# Mutating a minibinder against an Hsp20 family protein

The target is an Hsp20/alpha crystallin family protein from unclassified Halobacteriales, possibly a single domain of it.

Target sequence: MTDGGAEAVDVHEYDDEIRVVADVPGTSRDRIDVRCDGRAVAIRADRDGPPFVARVDLPAYVDDGSGELQFNNGVLEVTFDRDTDPANIGFH

Starting binder, 65 residues: PPPPYIHGLKINYNVKKGSPDVETAKREAESIKRKYEAEGYEVTVEVREDDDNVYVTATVRPPPN

Predicted structure:
């Protein structure tokens, strides 16, 4: 339910970051679009044939301005800083 | 809020110095720049290198206002 479609996406949680990993062969970084709203990540990549489309709910809130994208050997990795902003963790 | 947009994203290339992938990385970073600037984002492309590798980074940020 949380994988957001036919493609597999792995989420790794660390103390200070969350890392999203997906196998997206047959594309390039300039055809990959990653967006984050602080609690979910949407990935779209154009390629020959059907596009890769996935949406993943994150196990923790992140700073959605902190994304860093790597793409090597058909493997997409996107990292985000975990957000300790009181508004995002419910202090209010 | 409604549809998500890019609040900040660094798109990184790490390629072997002297390989044709260097020119590919630079060309792709400029393609990224044109794509997101057409959507209204500010994009900066930076190139750095060490002894073995060239690092190309396209940084996408929202417009000033």

The site spans two stretches of the target. One runs from S28 to D37, a short helix and a strand rich in charged side chains. The other runs from a loop at D64 into the strand G67 to Q70. The binder lays its first strand alongside the latter, while its helix faces the target's R29, D30, D33 and R35.

Every structure and binding effect here is computed, not measured. Each variant is built on the working design, the best so far, and compared with it.

## Y13N/K35H

What is Y13N/K35H likely to do to binding? Probably very little. The binder's N13 keeps the tyrosine's contact with target R29 and adds a hydrogen bond, and binder E28 gains a salt bridge to that arginine. On the helix, however, H35 loses the lysine's hydrogen bond to the target's D30 backbone, and Y36 lets go of target D33. Gains and losses may cancel, and the starting design stays.

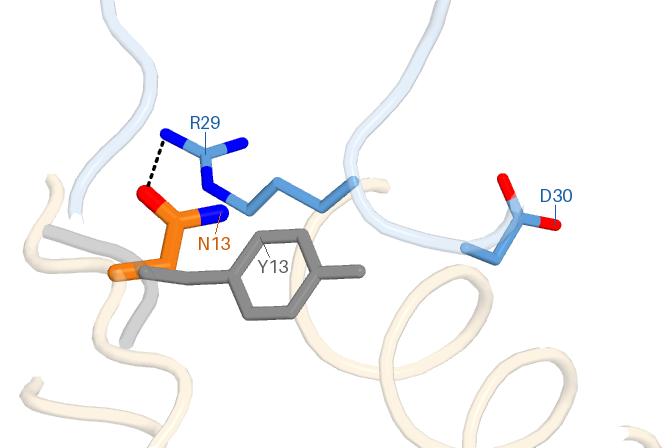
Y13N near target R29 and D30, with the old side chain gray, the new one orange and target residues blue. Only one of the repeated predictions is pictured each time, with dashes for its possible hydrogen bonds; the text goes by what most predictions agree on, which may be fewer bonds.

## G8A/S31V

Had the binder carried G8A/S31V, would it hold the target more firmly? No, it is predicted to hold far less firmly, with no reliable placement. Binder G8 only grazes the target from D64 to G67, and S31 hydrogen-bonds to target D30. Valine cannot make that bond, and alanine may restrict the loop's shape.

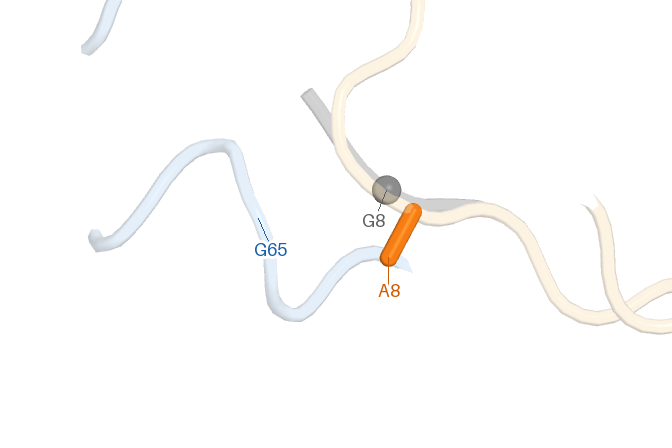
G8A beside target G65.

## H7R/N12L

Would the binder bind better or worse after H7R/N12L? Better, by prediction. R7 turns the histidine's hydrogen bond with target D64 into a salt bridge. L12 keeps the backbone bonds to target R29 and L69 and rests against E68 as well as Q70. Either the charge pairing or the added packing could be responsible. This becomes the working design.

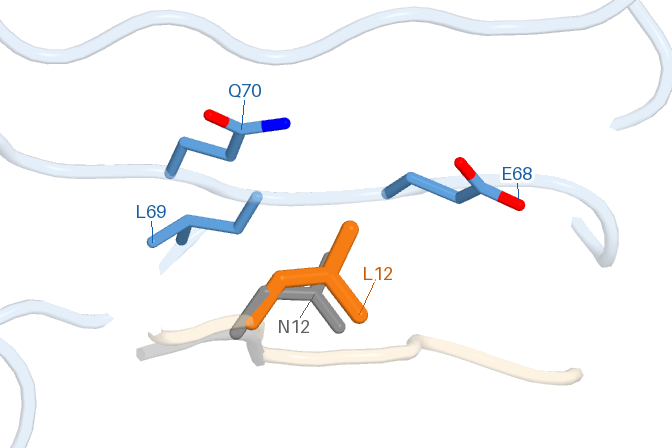
N12L beside target E68, L69 and Q70.

## Y5F/L12H

What should Y5F/L12H do to binding? Likely nothing much. Binder position 5 only brushes the target with either ring. H12 preserves the leucine's contacts and adds a hydrogen bond to target E68, without evident benefit. The working design is unchanged.

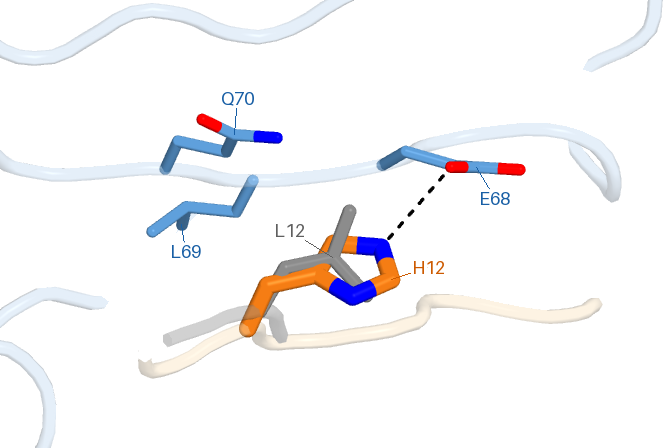
L12H beside target E68, L69 and Q70.

## P4F/Y13N

With P4F/Y13N, would the binder hold on more firmly? Yes, it is predicted to. P4 has no lasting contact in the working design, whereas F4 lies against target D37 and makes a backbone hydrogen bond to R35. N13 again hydrogen-bonds to target R29, and binder E28 again forms its salt bridge there, this time with K35 intact. Both mutations join H7R/N12L in the working design.

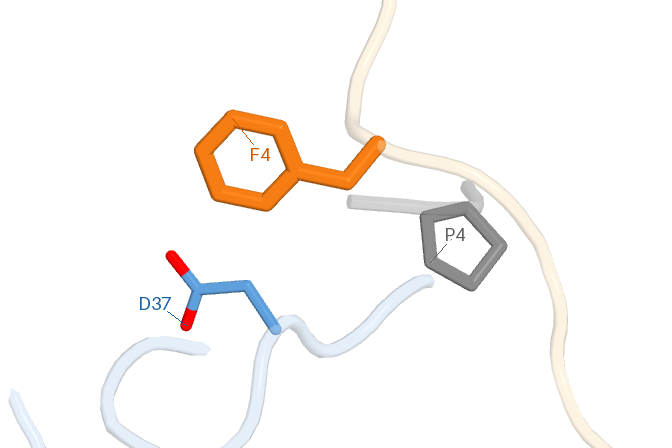
P4F near target D37, with the old binder laid onto the new pose.

## F4N/L9R

Is predicted binding better or worse after F4N/L9R? Much worse, apparently, and the model finds no convincing complex. Asparagine removes the ring that lies on target D37. Arginine puts a long, charged chain where binder L9 fits against target G67, which may be too snug a spot for it.

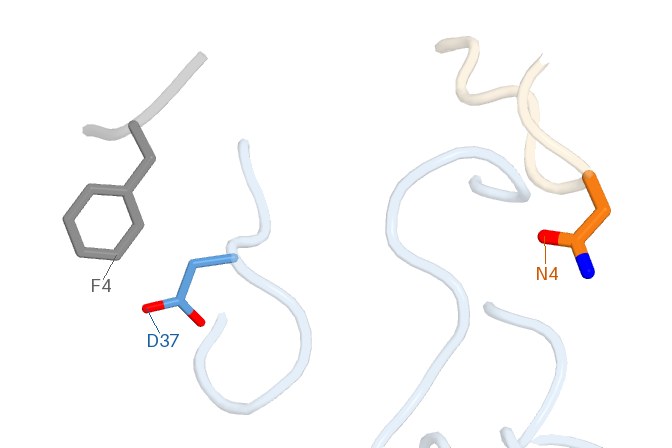
F4N near target D37, with the variant laid onto the earlier design's pose.

## E28K/R61L

How is E28K/R61L likely to affect binding? It is expected to diminish it sharply, leaving the pose uncertain. Binder E28 sits near the like charge of target D30, but also forms a salt bridge with R29. Lysine would face that arginine with a positive charge. Binder R61 only skims target G65, so E28K is the likelier cause.

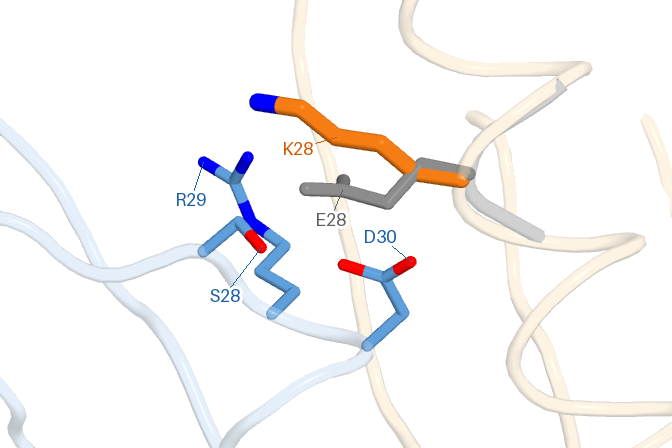
E28K near target S28, R29 and D30, with the variant laid onto the earlier design's pose.

## L9F/K10R

Would L9F/K10R give a firmer hold? No, a far looser one is predicted, without a dependable pose. Both positions belong to the binder's pairing strand: L9 touches target G67, and K10 bonds to G67 and L69 through its backbone while lying against E68. Arginine keeps the charge, so the bulkier phenylalanine is perhaps the bigger disturbance.

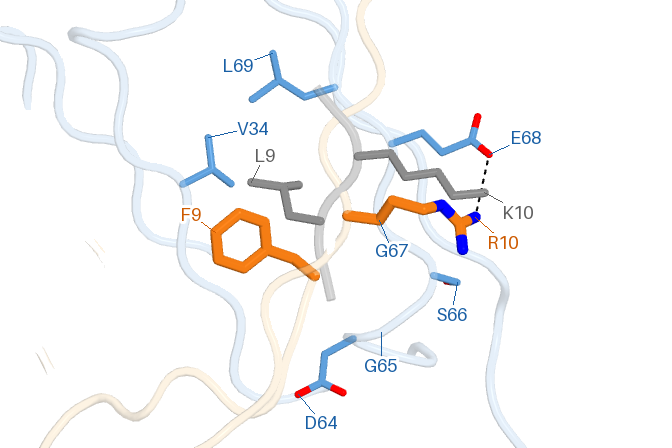
L9F and K10R near target V34 and D64 to L69.

## L9I/E39R

Would the binder fare better or worse with L9I/E39R? Far worse, in the prediction. I9 actually touches more of the target, reaching V34 and L69 as well as G67. But R39 trades the glutamate's salt bridge with target R35 for one with D33, placing its positive charge near R35, and binder I6 loses contact with that arginine. Repulsion may outweigh the extra packing.

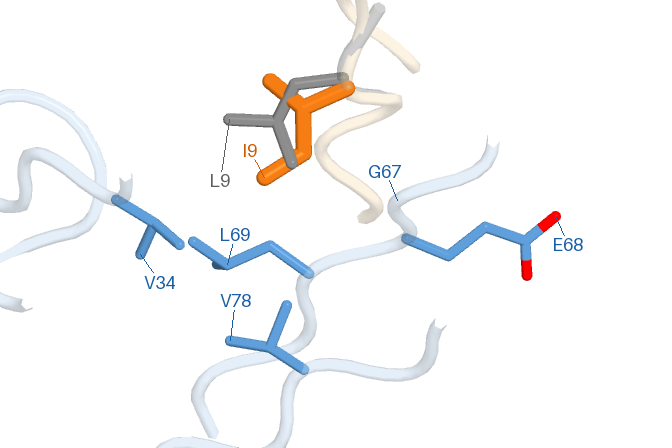
L9I among target V34, G67, E68, L69 and V78.

## L9D/L12A

What is the likely effect of L9D/L12A? Binding is predicted to be much weaker, with no trustworthy placement. Aspartate brings a charge to the nonpolar contact with target G67, and alanine removes most of the side chain resting on target Q70. Both could undermine the strand pairing.

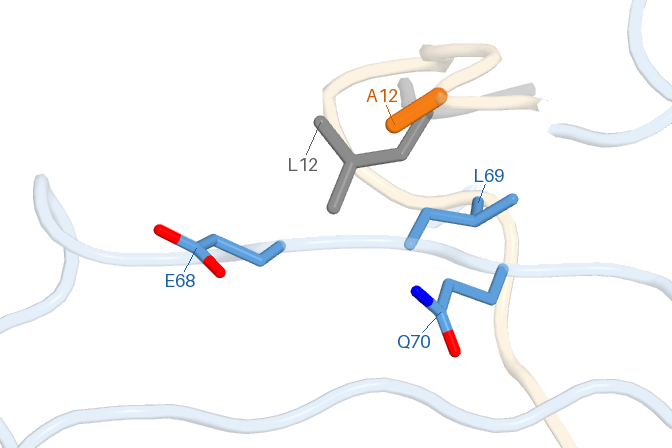
L12A beside target E68, L69 and Q70, with the variant laid onto the earlier design's pose.

## F4H/I32W

Had the binder carried F4H/I32W, would it grip more tightly? No, far less tightly by prediction, and its position becomes unclear. Histidine offers target D37 a smaller, more polar ring. Tryptophan may be too large for the place where binder I32 nestles against target R29 and D30.

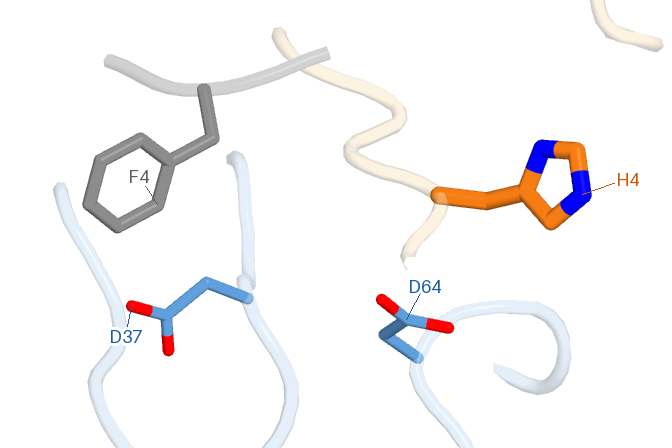
F4H near target D37 and D64, with the variant laid onto the earlier design's pose.

## F4D/E28W

Is the binder expected to do better or worse after F4D/E28W? Much worse, the prediction suggests, and no credible pose emerges. D4 would put a negative charge next to target D37, and W28 cannot keep the salt bridge to target R29. Either could be costly.

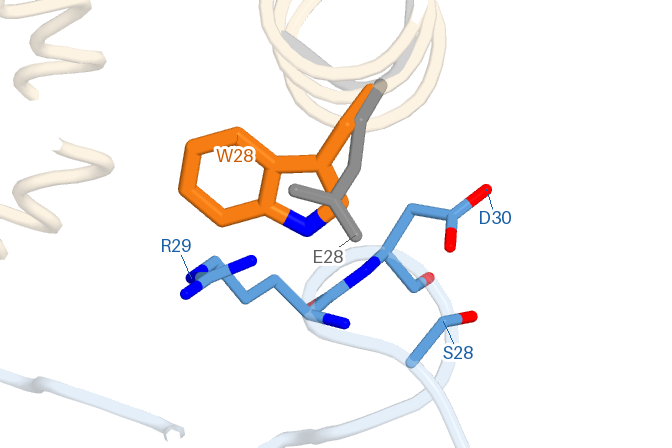
E28W near target S28, R29 and D30, with the variant laid onto the earlier design's pose.

## L9F/K35M

What is L9F/K35M expected to do to binding? Likely weaken it greatly, with no clear docking position. Phenylalanine may again crowd the contact with target G67. Methionine has roughly lysine's length but lacks the amino group that binder K35 offers to the backbone of target D30 and I32.

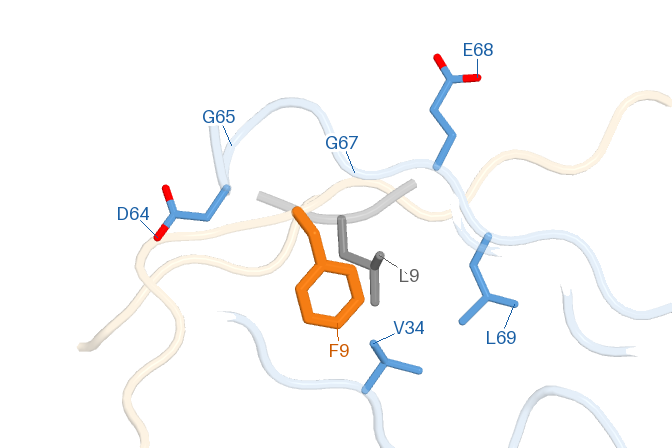
L9F near target V34, D64, G65 and G67 to L69.

## F4P/R7E

Would the binder cling more firmly with F4P/R7E? No, predicted binding falls steeply and the pose is unreliable. Restoring proline removes the ring on target D37, along with the backbone NH that can donate a hydrogen bond. E7 would meet target D64 with a like charge in place of a salt bridge.

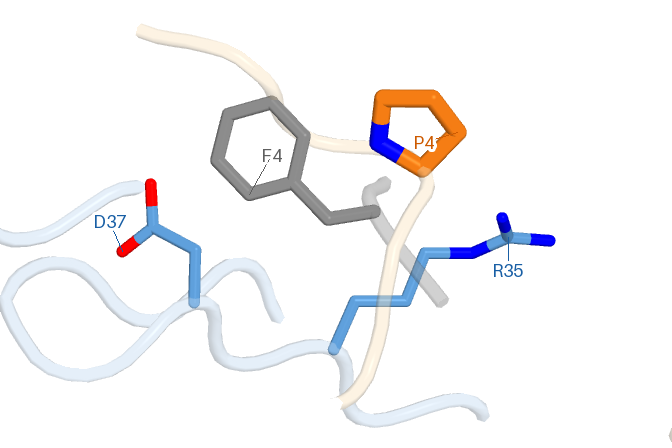
F4P near target R35 and D37.

## F4P/K10E

Better or worse after F4P/K10E? Far worse, according to the model, which cannot place the binder with confidence. Besides losing F4, this variant sets a glutamate beside target E68. Earlier designs dock with P4, which points toward the charge reversal without proving it.

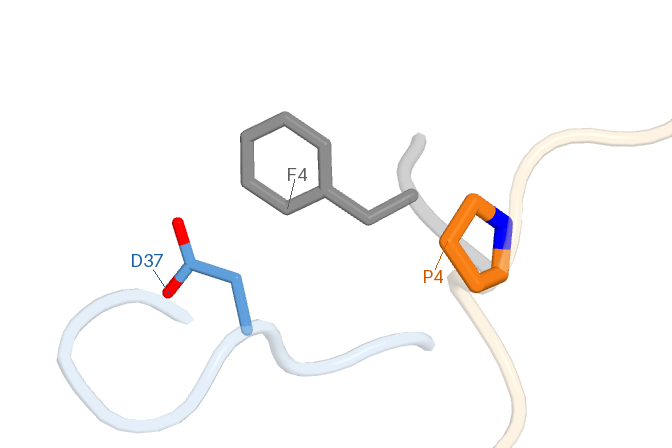
F4P near target D37, with the variant laid onto the earlier design's pose.

## L9V/Y36F

What would L9V/Y36F probably do to binding? It is predicted to reduce it severely, leaving no settled pose. Each mutation is a small trim. Valine may fall short of target G67, and phenylalanine lacks the hydroxyl through which binder Y36 bonds to target D33.

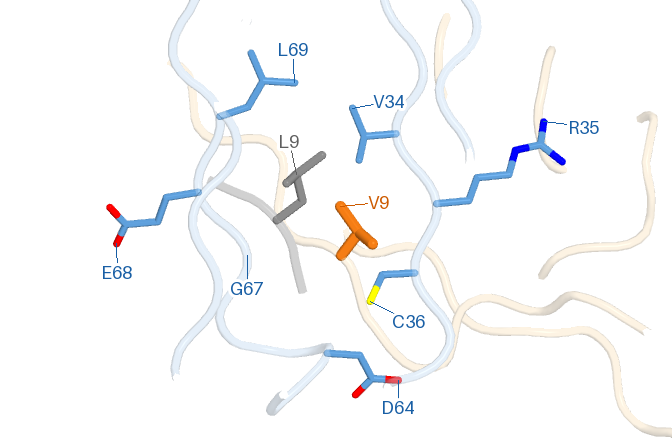
L9V near target V34 to C36, D64 and G67 to L69.

## N13Q/Y36R

Had the binder carried N13Q/Y36R, would its hold be firmer? No, it is predicted to be weaker. Q13 keeps the contacts with target R29. R36 forms a salt bridge with target D33 but, like R39 earlier, sits near the positive R35. Binder G8 gains a backbone bond to target G67, while L12 and E28 lose hydrogen bonds to R29 and K35 loses its bond to target I32, suggesting a shifted fit.

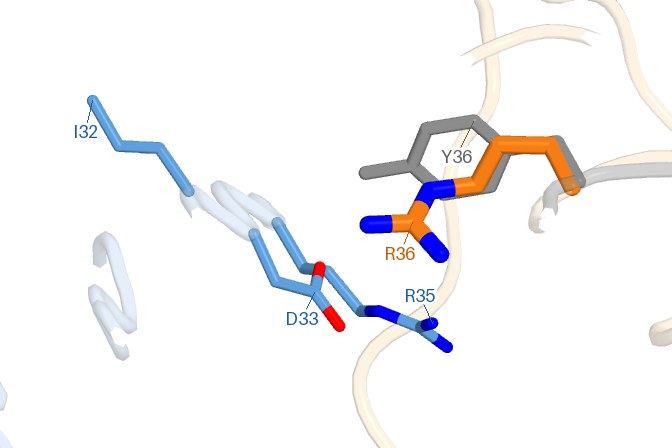
Y36R near target I32, D33 and R35.

## Y5M/I32K

Would binding be better or worse with Y5M/I32K? Far worse, by prediction, despite new contacts. M5 pairs with the backbone of target C36, F4 reaches target V41, and G8 bonds to target G67. K32 hydrogen-bonds to the backbone of the target's I32 but gives up the packing on R29. Binder L12 and E28 also lose hydrogen bonds to R29, and K10 leaves target E68. Loosening around R29 plausibly outweighs the gains.

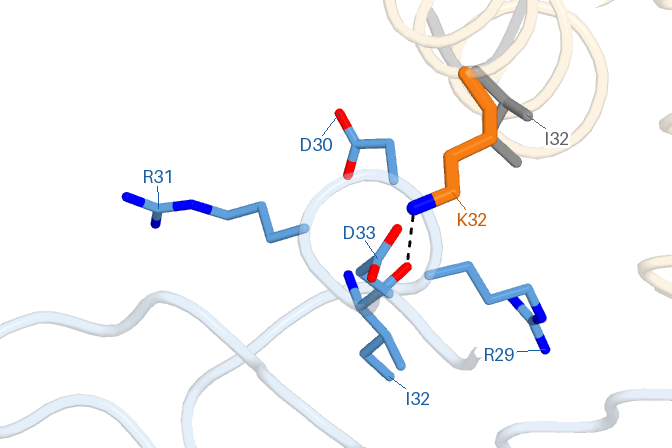
I32K beside target R29 to D33.

## K10Y/L12N

What is K10Y/L12N likely to do to binding? Probably diminish it greatly. The backbone bonds survive, and Y10 still lies against target E68. N12 loses the packing on target Q70, and tyrosine removes a positive charge near E68, but these modest changes do not fully explain the predicted drop.

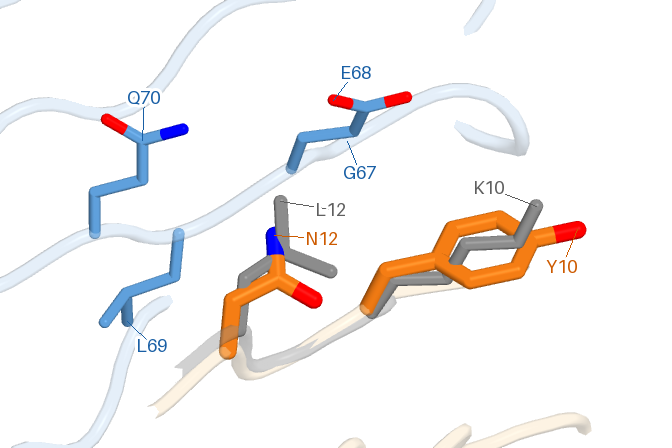
K10Y and L12N beside target G67 to Q70.

## What this target wants

The best design carries P4F/H7R/N12L/Y13N. It is predicted to bind far better than the start, with a confidently modelled interface.

Final sequence: PPPFYIRGLKILNNVKKGSPDVETAKREAESIKRKYEAEGYEVTVEVREDDDNVYVTATVRPPPN

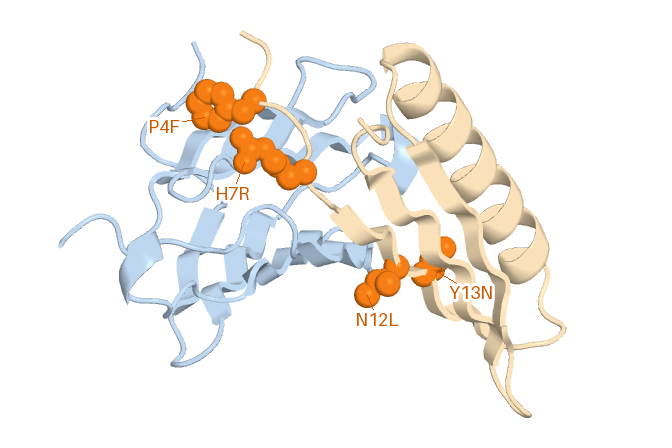
The final complex, with the target pale blue, the binder pale orange and side chains that differ from the start as orange spheres.

Because mutations come in pairs, single-position preferences are inferences. The predictions favor a binder strand paired with target G67 and L69 through positions 10 and 12. They favor leucine at 9, where every variant with a replacement fares far worse, and lysine at 10 beside target E68. Position 12 appears to accept leucine or histidine. In the preceding loop, they favor phenylalanine at 4 against target D37, I6 on R35, and arginine at 7 opposite D64.

Target R29 gathers a cluster of binder residues: nonpolar I11 and I32, hydrogen-bonding N13 and acidic E28. Along the rest of the helix, the predictions favor S31 and K35 as hydrogen-bond donors to target D30, the Y36 hydroxyl for D33, and an acid at 39 for R35.

They argue against positive charges near the target's R29 or R35, acids facing its D37, D64 or E68, and bulky or charged replacements at binder positions 9 and 32.